Biochemist: The target is a bacterial DUF982 domain-containing protein. Its helices put alanine, methionine and leucine beside lysine and small hydroxyl side chains. How does a binder cover the greasy parts while satisfying their polar neighbours?

The target sequence: MKPDMFKEPVTILIGLGFPTEVRSVIDAYRHLAEWPASMRDTAHSMALKACSAALRGEIEADTARGLFAAFAAKHDLLAPDVDVISAPRHPHDKDPHVR

The starting binder, a 126-residue nanobody: QVQLVESGGGLVQAGGSLRLSCAASGRTDGIEYMGWYRQAPGKQRELVAAIDSDGDTYYGDFVKGRFTISRGNAKNTVYLQMNSLSVEDTAVYYCAAGLRPPPDDDDPFYDYYFYWGQGTQVTVSS

Structure prediction before any mutation:
Amino acid sequence: MKPDMFKEPVTILIGLGFPTEVRSVIDAYRHLAEWPASMRDTAHSMALKACSAALRGEIEADTARGLFAAFAAKHDLLAPDVDVISAPRHPHDKDPHVR
Amino acid sequence: QVQLVESGGGLVQAGGSLRLSCAASGRTDGIEYMGWYRQAPGKQRELVAAIDSDGDTYYGDFVKGRFTISRGNAKNTVYLQMNSLSVEDTAVYYCAAGLRPPPDDDDPFYDYYFYWGQGTQVTVSS
Repeated sequence: MKPDMFKEPVTILIGLGFPTEVRSVIDAYRHLAEWPASMRDTAHSMALKACSAALRGEIEADTARGLFAAFAAKHDLLAPDVDVISAPRHPHDKDPHVR
Repeated sequence: QVQLVESGGGLVQAGGSLRLSCAASGRTDGIEYMGWYRQAPGKQRELVAAIDSDGDTYYGDFVKGRFTISRGNAKNTVYLQMNSLSVEDTAVYYCAAGLRPPPDDDDPFYDYYFYWGQGTQVTVSS
């Protein structure tokens, strides 16, 4: 088990909406370190510090994940978690005389 | 050094409400945010809610509008109002605080202080 891996990825949108799965603390840290300095706010600071602490082993990876996901949400980076439904519909409720 | 003291946990029936409180003491002028994490058995601590020094709030995805974090007029106190509780909310809830580095400290290794309370048990019965 890799100690810096998230239990669930955080999927973020990069550029014009391309989804990218962030699966580990080091990947999250890299995105935070590349974030434009003019746009760094308290959410960025909290997430960066949490990821740094996790890389040092002071907190758990999923603890840092929470603050990274919150940063992503504040900046509208989270990809929609939309399942693709391919199963056909079943219009079965038109038979009221089933006993 | 900062000390965090939680209160307000307990046993509640599903659909019920609890209000958690956390008071910080010690060197509190460096606090960047305060908030709540929770830990169920066998799981890592997960973010429940946080409020930063500017008053912005952050919530874990599972909260879905059921919980509200707020800051008391007495600085260094935060509250977590938990409504519509379900069995899945059963956990130890920890108050947490993240600190800014001191203004004159150039050492980047001291930028990463997290303080935890001792935890308060919340148990939701069906």

Structural biologist: Every structure and outcome here is computed, and none is measured. Numbering runs sequentially along each chain, not by an antibody scheme. All mutations are in the binder, and the starting design is our first running best.

Biochemist: Is binding enhanced by E32Y with Y112R?

Structural biologist: No, predicted binding is greatly diminished. In CDR1, binder Glu32 rests against target Thr42, hydrogen-bonds to Ser45 and forms a salt bridge with Lys49. Tyrosine cannot supply that charge, which may matter. Binder Tyr112, in CDR3, has no steady contact. The mutant has no reliable pose, so its contacts are unknown.

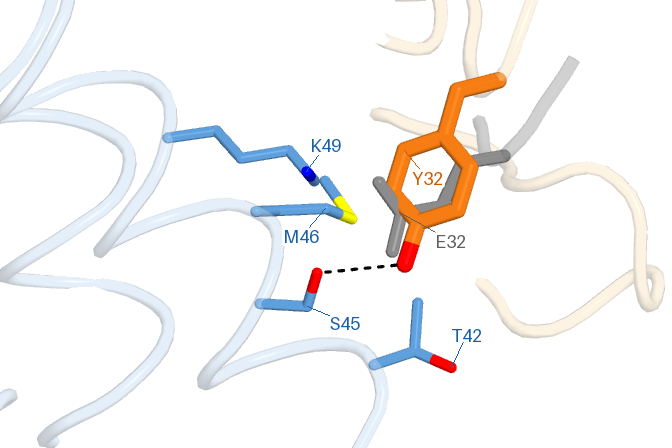
E32Y, with the old side chain gray, the new one orange, and target Thr42, Ser45, Met46 and Lys49 blue. Throughout, dashed lines are the polar contacts of just the one model drawn; the text follows the consensus of the predictions, so the two can differ.

Biochemist: How does the D56E, D111W mutant compare with the running best?

Structural biologist: It is predicted to bind far more weakly. Binder Asp56, in CDR2, pairs with target Lys74, while binder Asp111 has no lasting partner. Glutamate keeps the charge, so its extra length or the bulky tryptophan might be responsible, but no dependable pose settles this.

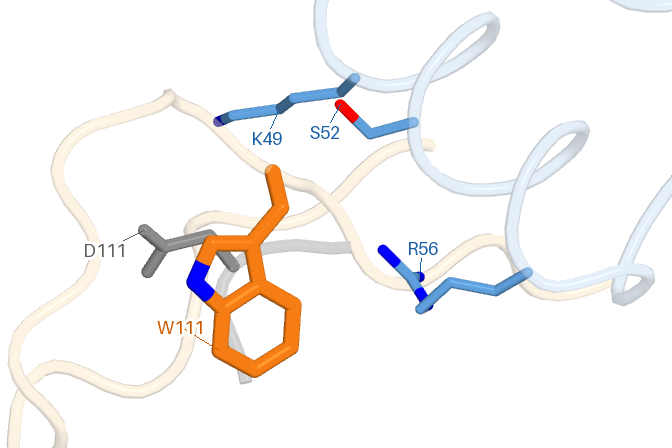
D111W laid onto the earlier pose, with target Lys49, Ser52 and Arg56.

Biochemist: With Y33P and F114D, would the binder hold on more firmly?

Structural biologist: No, much less firmly in the prediction. Binder Tyr33 lies against target Met46, and binder Phe114 against target Ala50. The mutant cannot be placed confidently, but losing both rings and bringing a charge to a nonpolar patch are plausible costs.

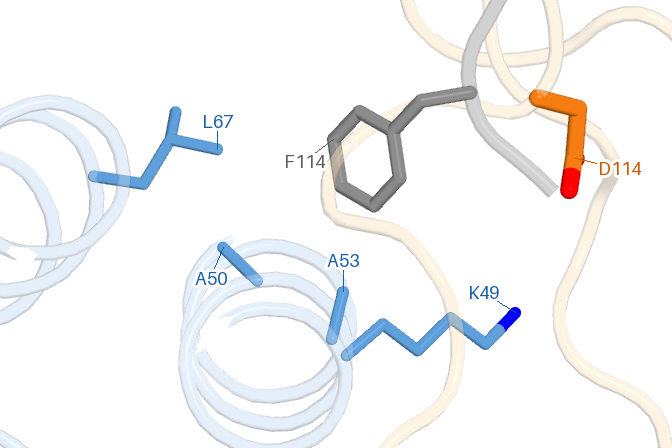
F114D laid onto the earlier pose, with target Lys49, Ala50, Ala53 and Leu67.

Biochemist: Does Y58L with Y112N strengthen the hold?

Structural biologist: No, computed binding gets far weaker. Binder Tyr58, in CDR2, spans target Ala43, Met46, Ala70 and Lys74. Leucine probably covers less than that broad ring, though the new pose is uncertain and Y112N may contribute.

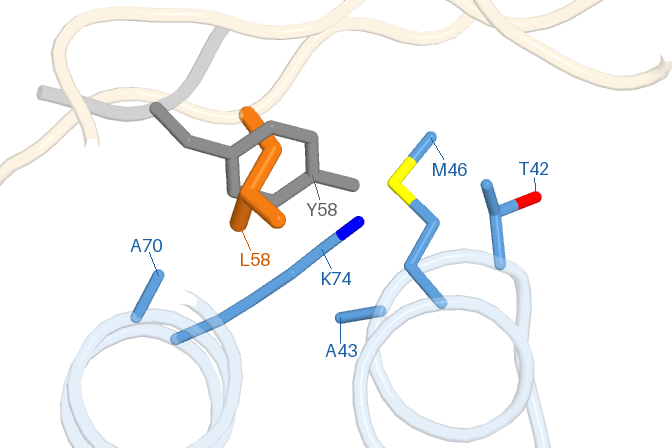
Y58L with target Thr42, Ala43, Met46, Ala70 and Lys74.

Biochemist: Is binding enhanced by Y33L with Y112R?

Structural biologist: No, it is predicted to fall sharply, and no clear pose emerges. Leucine is hydrophobic, but may not replace the flat face that binder Tyr33 offers target Met46. The added arginine could also be at fault.

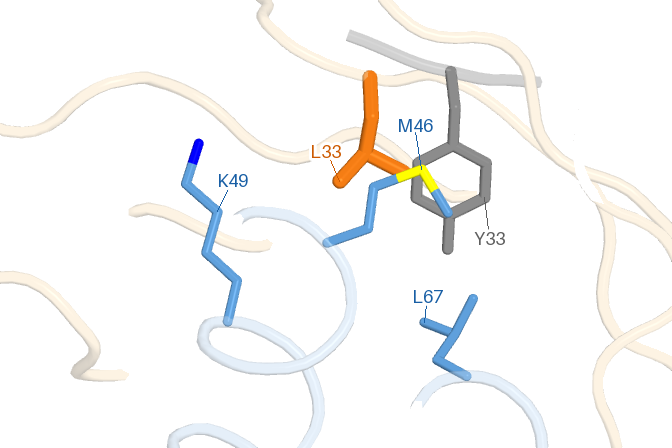
Y33L with target Met46, Lys49 and Leu67.

Biochemist: Describe how the L99Y, D111W mutant binds.

Structural biologist: Far more weakly than the running best, as modelled. In CDR3, binder Leu99 only grazes target Lys49, and binder Asp111 makes no stable contact. With the mutant's placement unresolved, the contacts don't explain the loss.

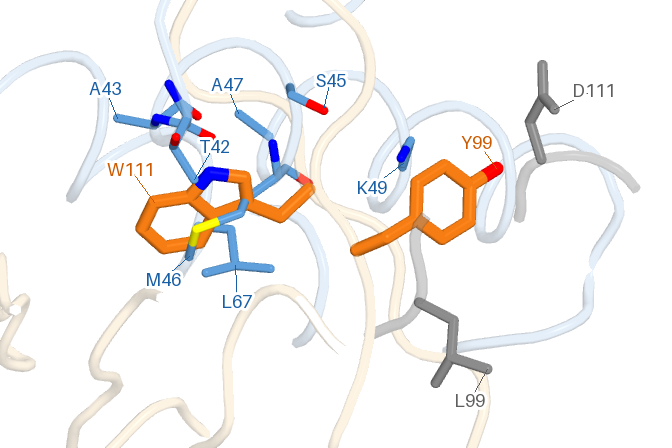
D111W and L99Y laid onto the earlier pose, with target residues including Met46, Lys49 and Leu67.

Biochemist: Would E32G with Y112D give a firmer hold?

Structural biologist: No, a much looser one is expected. Glycine removes the side chain through which binder Glu32 engages target Ser45 and Lys49, and adds flexibility. That is a plausible cause, but there is no trustworthy pose, and neither mutation is isolated.

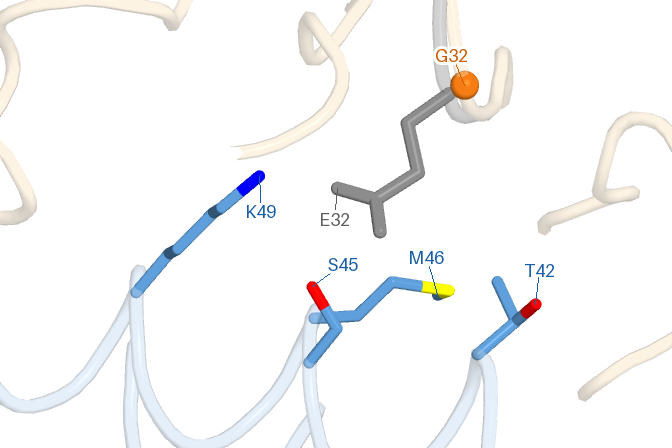
E32G laid onto the earlier pose, with target Thr42, Ser45, Met46 and Lys49.

Biochemist: Does E32M with R100Q strengthen binding?

Structural biologist: No, predicted binding gets weaker. Methionine has roughly glutamate's reach but cannot form its salt bridge with target Lys49, a residue that binder Arg100 merely brushes. The missing carboxylate may again matter, although the new contacts are uncertain.

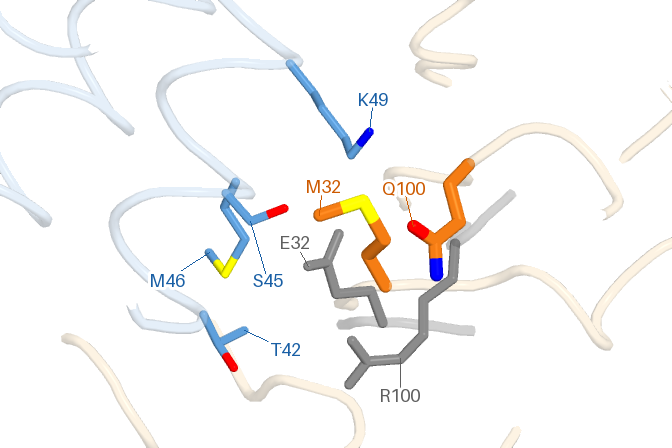
E32M and R100Q with target Thr42, Ser45, Met46 and Lys49.

Biochemist: Is binding enhanced by D52G with F114Y?

Structural biologist: No, it is greatly diminished in the prediction. Glycine deletes the CDR2 side chain that meets target Thr42, while tyrosine adds a hydroxyl to the ring resting on target Ala50. Either could disturb packing, and the mutant has no convincing pose.

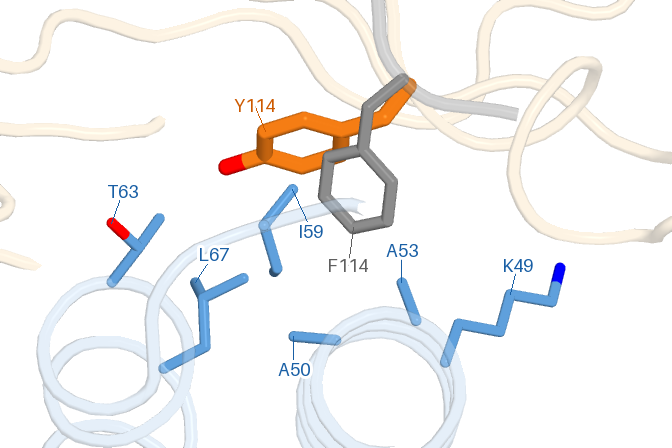
F114Y laid onto the earlier pose, with target residues including Ala50, Ala53 and Ile59.

Biochemist: How does D52Y with R100L compare with the running best?

Structural biologist: It is expected to bind more weakly. Tyrosine may be too large where binder Asp52 meets target Thr42, and leucine strips a charge from the binder's CDR3. The pose is too uncertain to support either explanation.

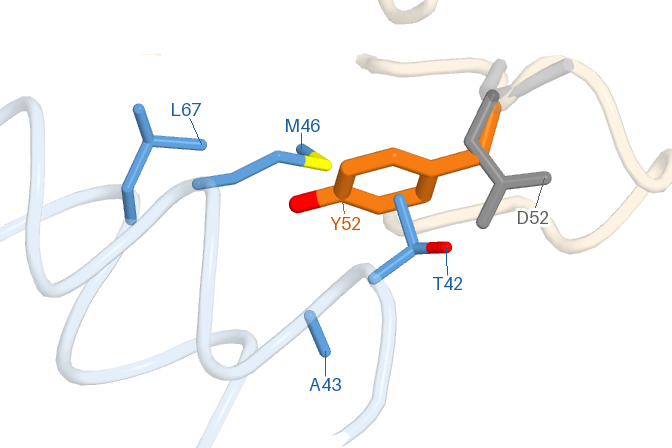
D52Y laid onto the earlier pose, with target Thr42, Ala43, Met46 and Leu67.

Biochemist: With Y112D and Y113S, would the binder hold on more firmly?

Structural biologist: Yes, far more firmly by prediction, and this mutant becomes the running best. Neither CDR3 tyrosine has a steady target contact beforehand. Afterwards binder Asp112 still has none, and Ser113 just skims target Lys49.

The whole pose shifts, however. Binder Tyr33 gains packing against target Lys49, and the binder's framework Tyr37 against target Ile59. Binder Gln44 moves its hydrogen bond from the backbone of target Asp62 to that of Gly57, while binder Arg45 loses its earlier backbone hydrogen bonds to target Glu60 and Thr63. I infer an indirect effect, perhaps through loop shape, and cannot credit either mutation alone.

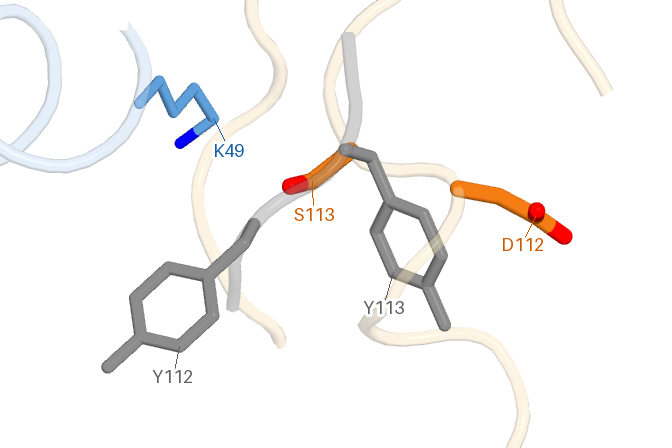
Y113S and Y112D with target Lys49, the old binder laid onto the new pose.

Biochemist: On that background, does Y58W with L99Q strengthen the hold?

Structural biologist: Yes, it strengthens predicted binding, and both mutations join the running best. In the shifted pose, binder Tyr58 touches target Met46 and Ala70, whereas Trp58 covers Thr42, Ala43, Met46 and Leu67. Binder residue 99 keeps its backbone hydrogen bond to target Lys49.

Elsewhere, binder Tyr33 gains target Thr42 and Ser45, and binder Ala50 meets target Met46, while binder Tyr37 and Leu47 stop packing against target Thr63. The larger indole plausibly suits this mostly nonpolar patch, though L99Q may share the credit.

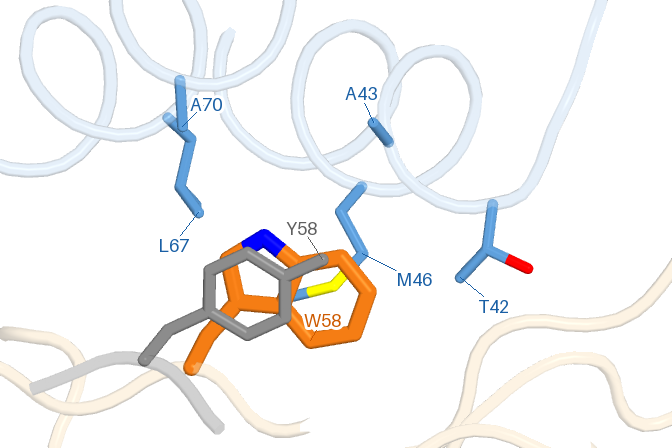
Y58W with target Thr42, Ala43, Met46, Leu67 and Ala70.

Biochemist: Is binding enhanced by W58L with Y110F?

Structural biologist: No, computed binding is greatly diminished. Leucine probably cannot stretch from target Thr42 to Leu67 as binder Trp58 does. Binder Tyr110, in CDR3, has no persistent contact to lose, but without a reliable pose I cannot exclude an indirect effect.

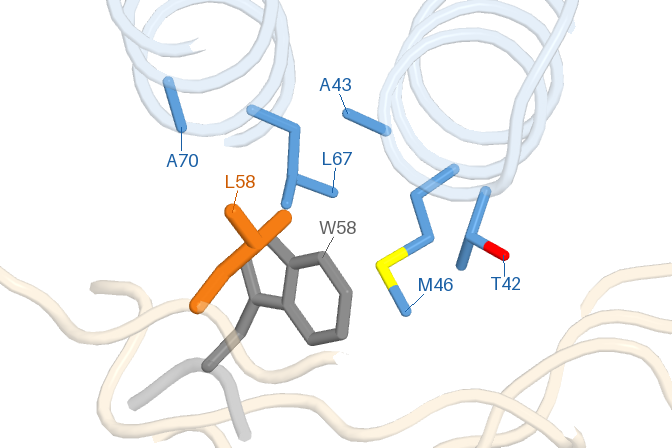
W58L with target Thr42, Ala43, Met46, Leu67 and Ala70.

Biochemist: Describe how the Y33P, Y110N mutant binds.

Structural biologist: Far more weakly than the running best, according to the prediction. Binder Tyr33 now lies across target Thr42, Ser45, Met46 and Lys49. Proline removes that aromatic surface and may distort CDR1. The new arrangement is unresolved, as is the share of Y110N.

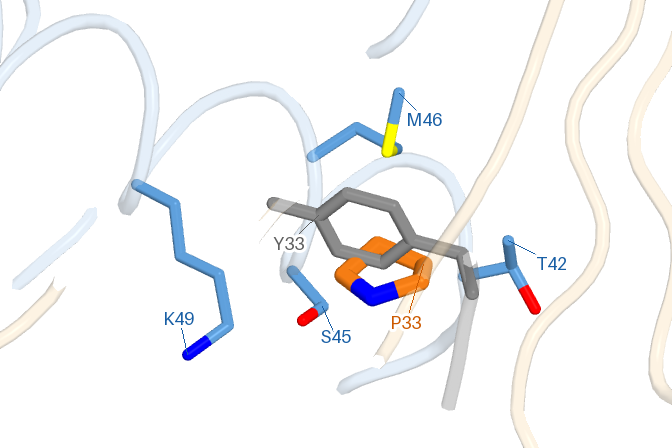
Y33P with target Thr42, Ser45, Met46 and Lys49.

Biochemist: Would Y33W with W58F give a firmer hold?

Structural biologist: No, the modelled hold is much less firm. Binder Tyr33 and Trp58 both meet target Thr42 and Met46. The replacements remain aromatic yet give no dependable pose, suggesting that ring size or hydrogen bonding matters at one or both positions.

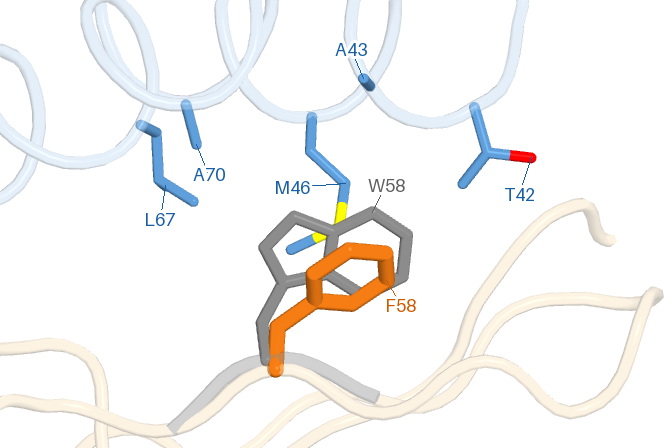
W58F laid onto the earlier pose, with target Thr42, Ala43, Met46, Leu67 and Ala70.

Biochemist: Does W58L with Y110S strengthen binding?

Structural biologist: No, predicted binding gets far weaker, and the placement is uncertain. Leucine at binder position 58 fares poorly with each partner mutation, which points to lost ring packing around target Met46 without proving it.

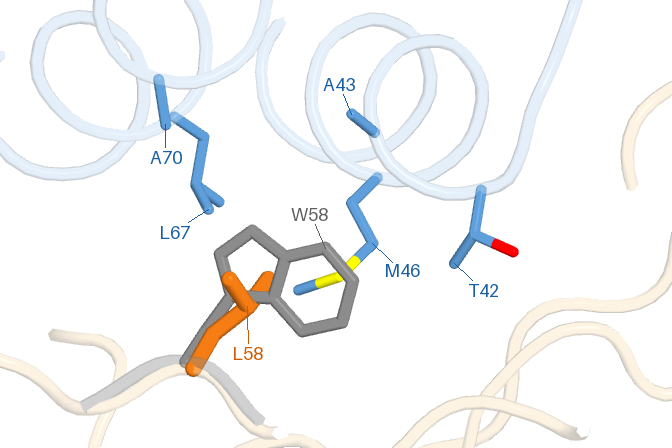
W58L laid onto the earlier pose, with target Thr42, Ala43, Met46, Leu67 and Ala70.

Biochemist: Which design ranks best overall?

Structural biologist: The one carrying Y58W, L99Q, Y112D and Y113S. Its predicted binding is far better than the start's, and its interface is modelled with confidence.

Its sequence: QVQLVESGGGLVQAGGSLRLSCAASGRTDGIEYMGWYRQAPGKQRELVAAIDSDGDTWYGDFVKGRFTISRGNAKNTVYLQMNSLSVEDTAVYYCAAGQRPPPDDDDPFYDDSFYWGQGTQVTVSS

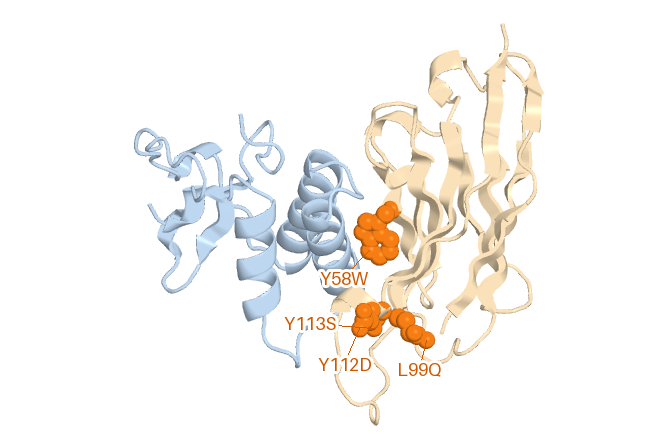
The final complex, with the target pale blue, the binder pale orange and side chains that differ from the start as orange spheres.

Biochemist: So what does this target want from a binder?

Structural biologist: The predictions favor broad rings over the helical surface around target Met46, supplied by binder Tyr33 and Trp58, and a nonpolar ring, binder Phe114, against target Lys49, Ala53 and Ile59. They favor carboxylates beside the target's hydroxyl residues: binder Glu32 hydrogen-bonds to target Ser45, and binder Asp52 to target Thr42. Binder Gln99 adds a backbone hydrogen bond to target Lys49.

The binder's framework, unchanged throughout, holds the target loop from Gly57 to Glu60. Binder Tyr37 and Trp116 cover target Ile59, while binder Gln44, Arg45 and Trp116 supply hydrogen bonds. Nearby, binder Leu47 meets target Thr63 and Leu67. In CDR3, the small polar pair Asp112 and Ser113 is favored over two tyrosines, despite scarcely reaching the target.

Because the mutations come in pairs, advice on single positions is an inference. Still, the predictions argue against removing the binder's acids at 32 and 52, putting leucine or proline at 33, shrinking the ring at 58, making 114 more polar, or treating aromatic side chains as interchangeable.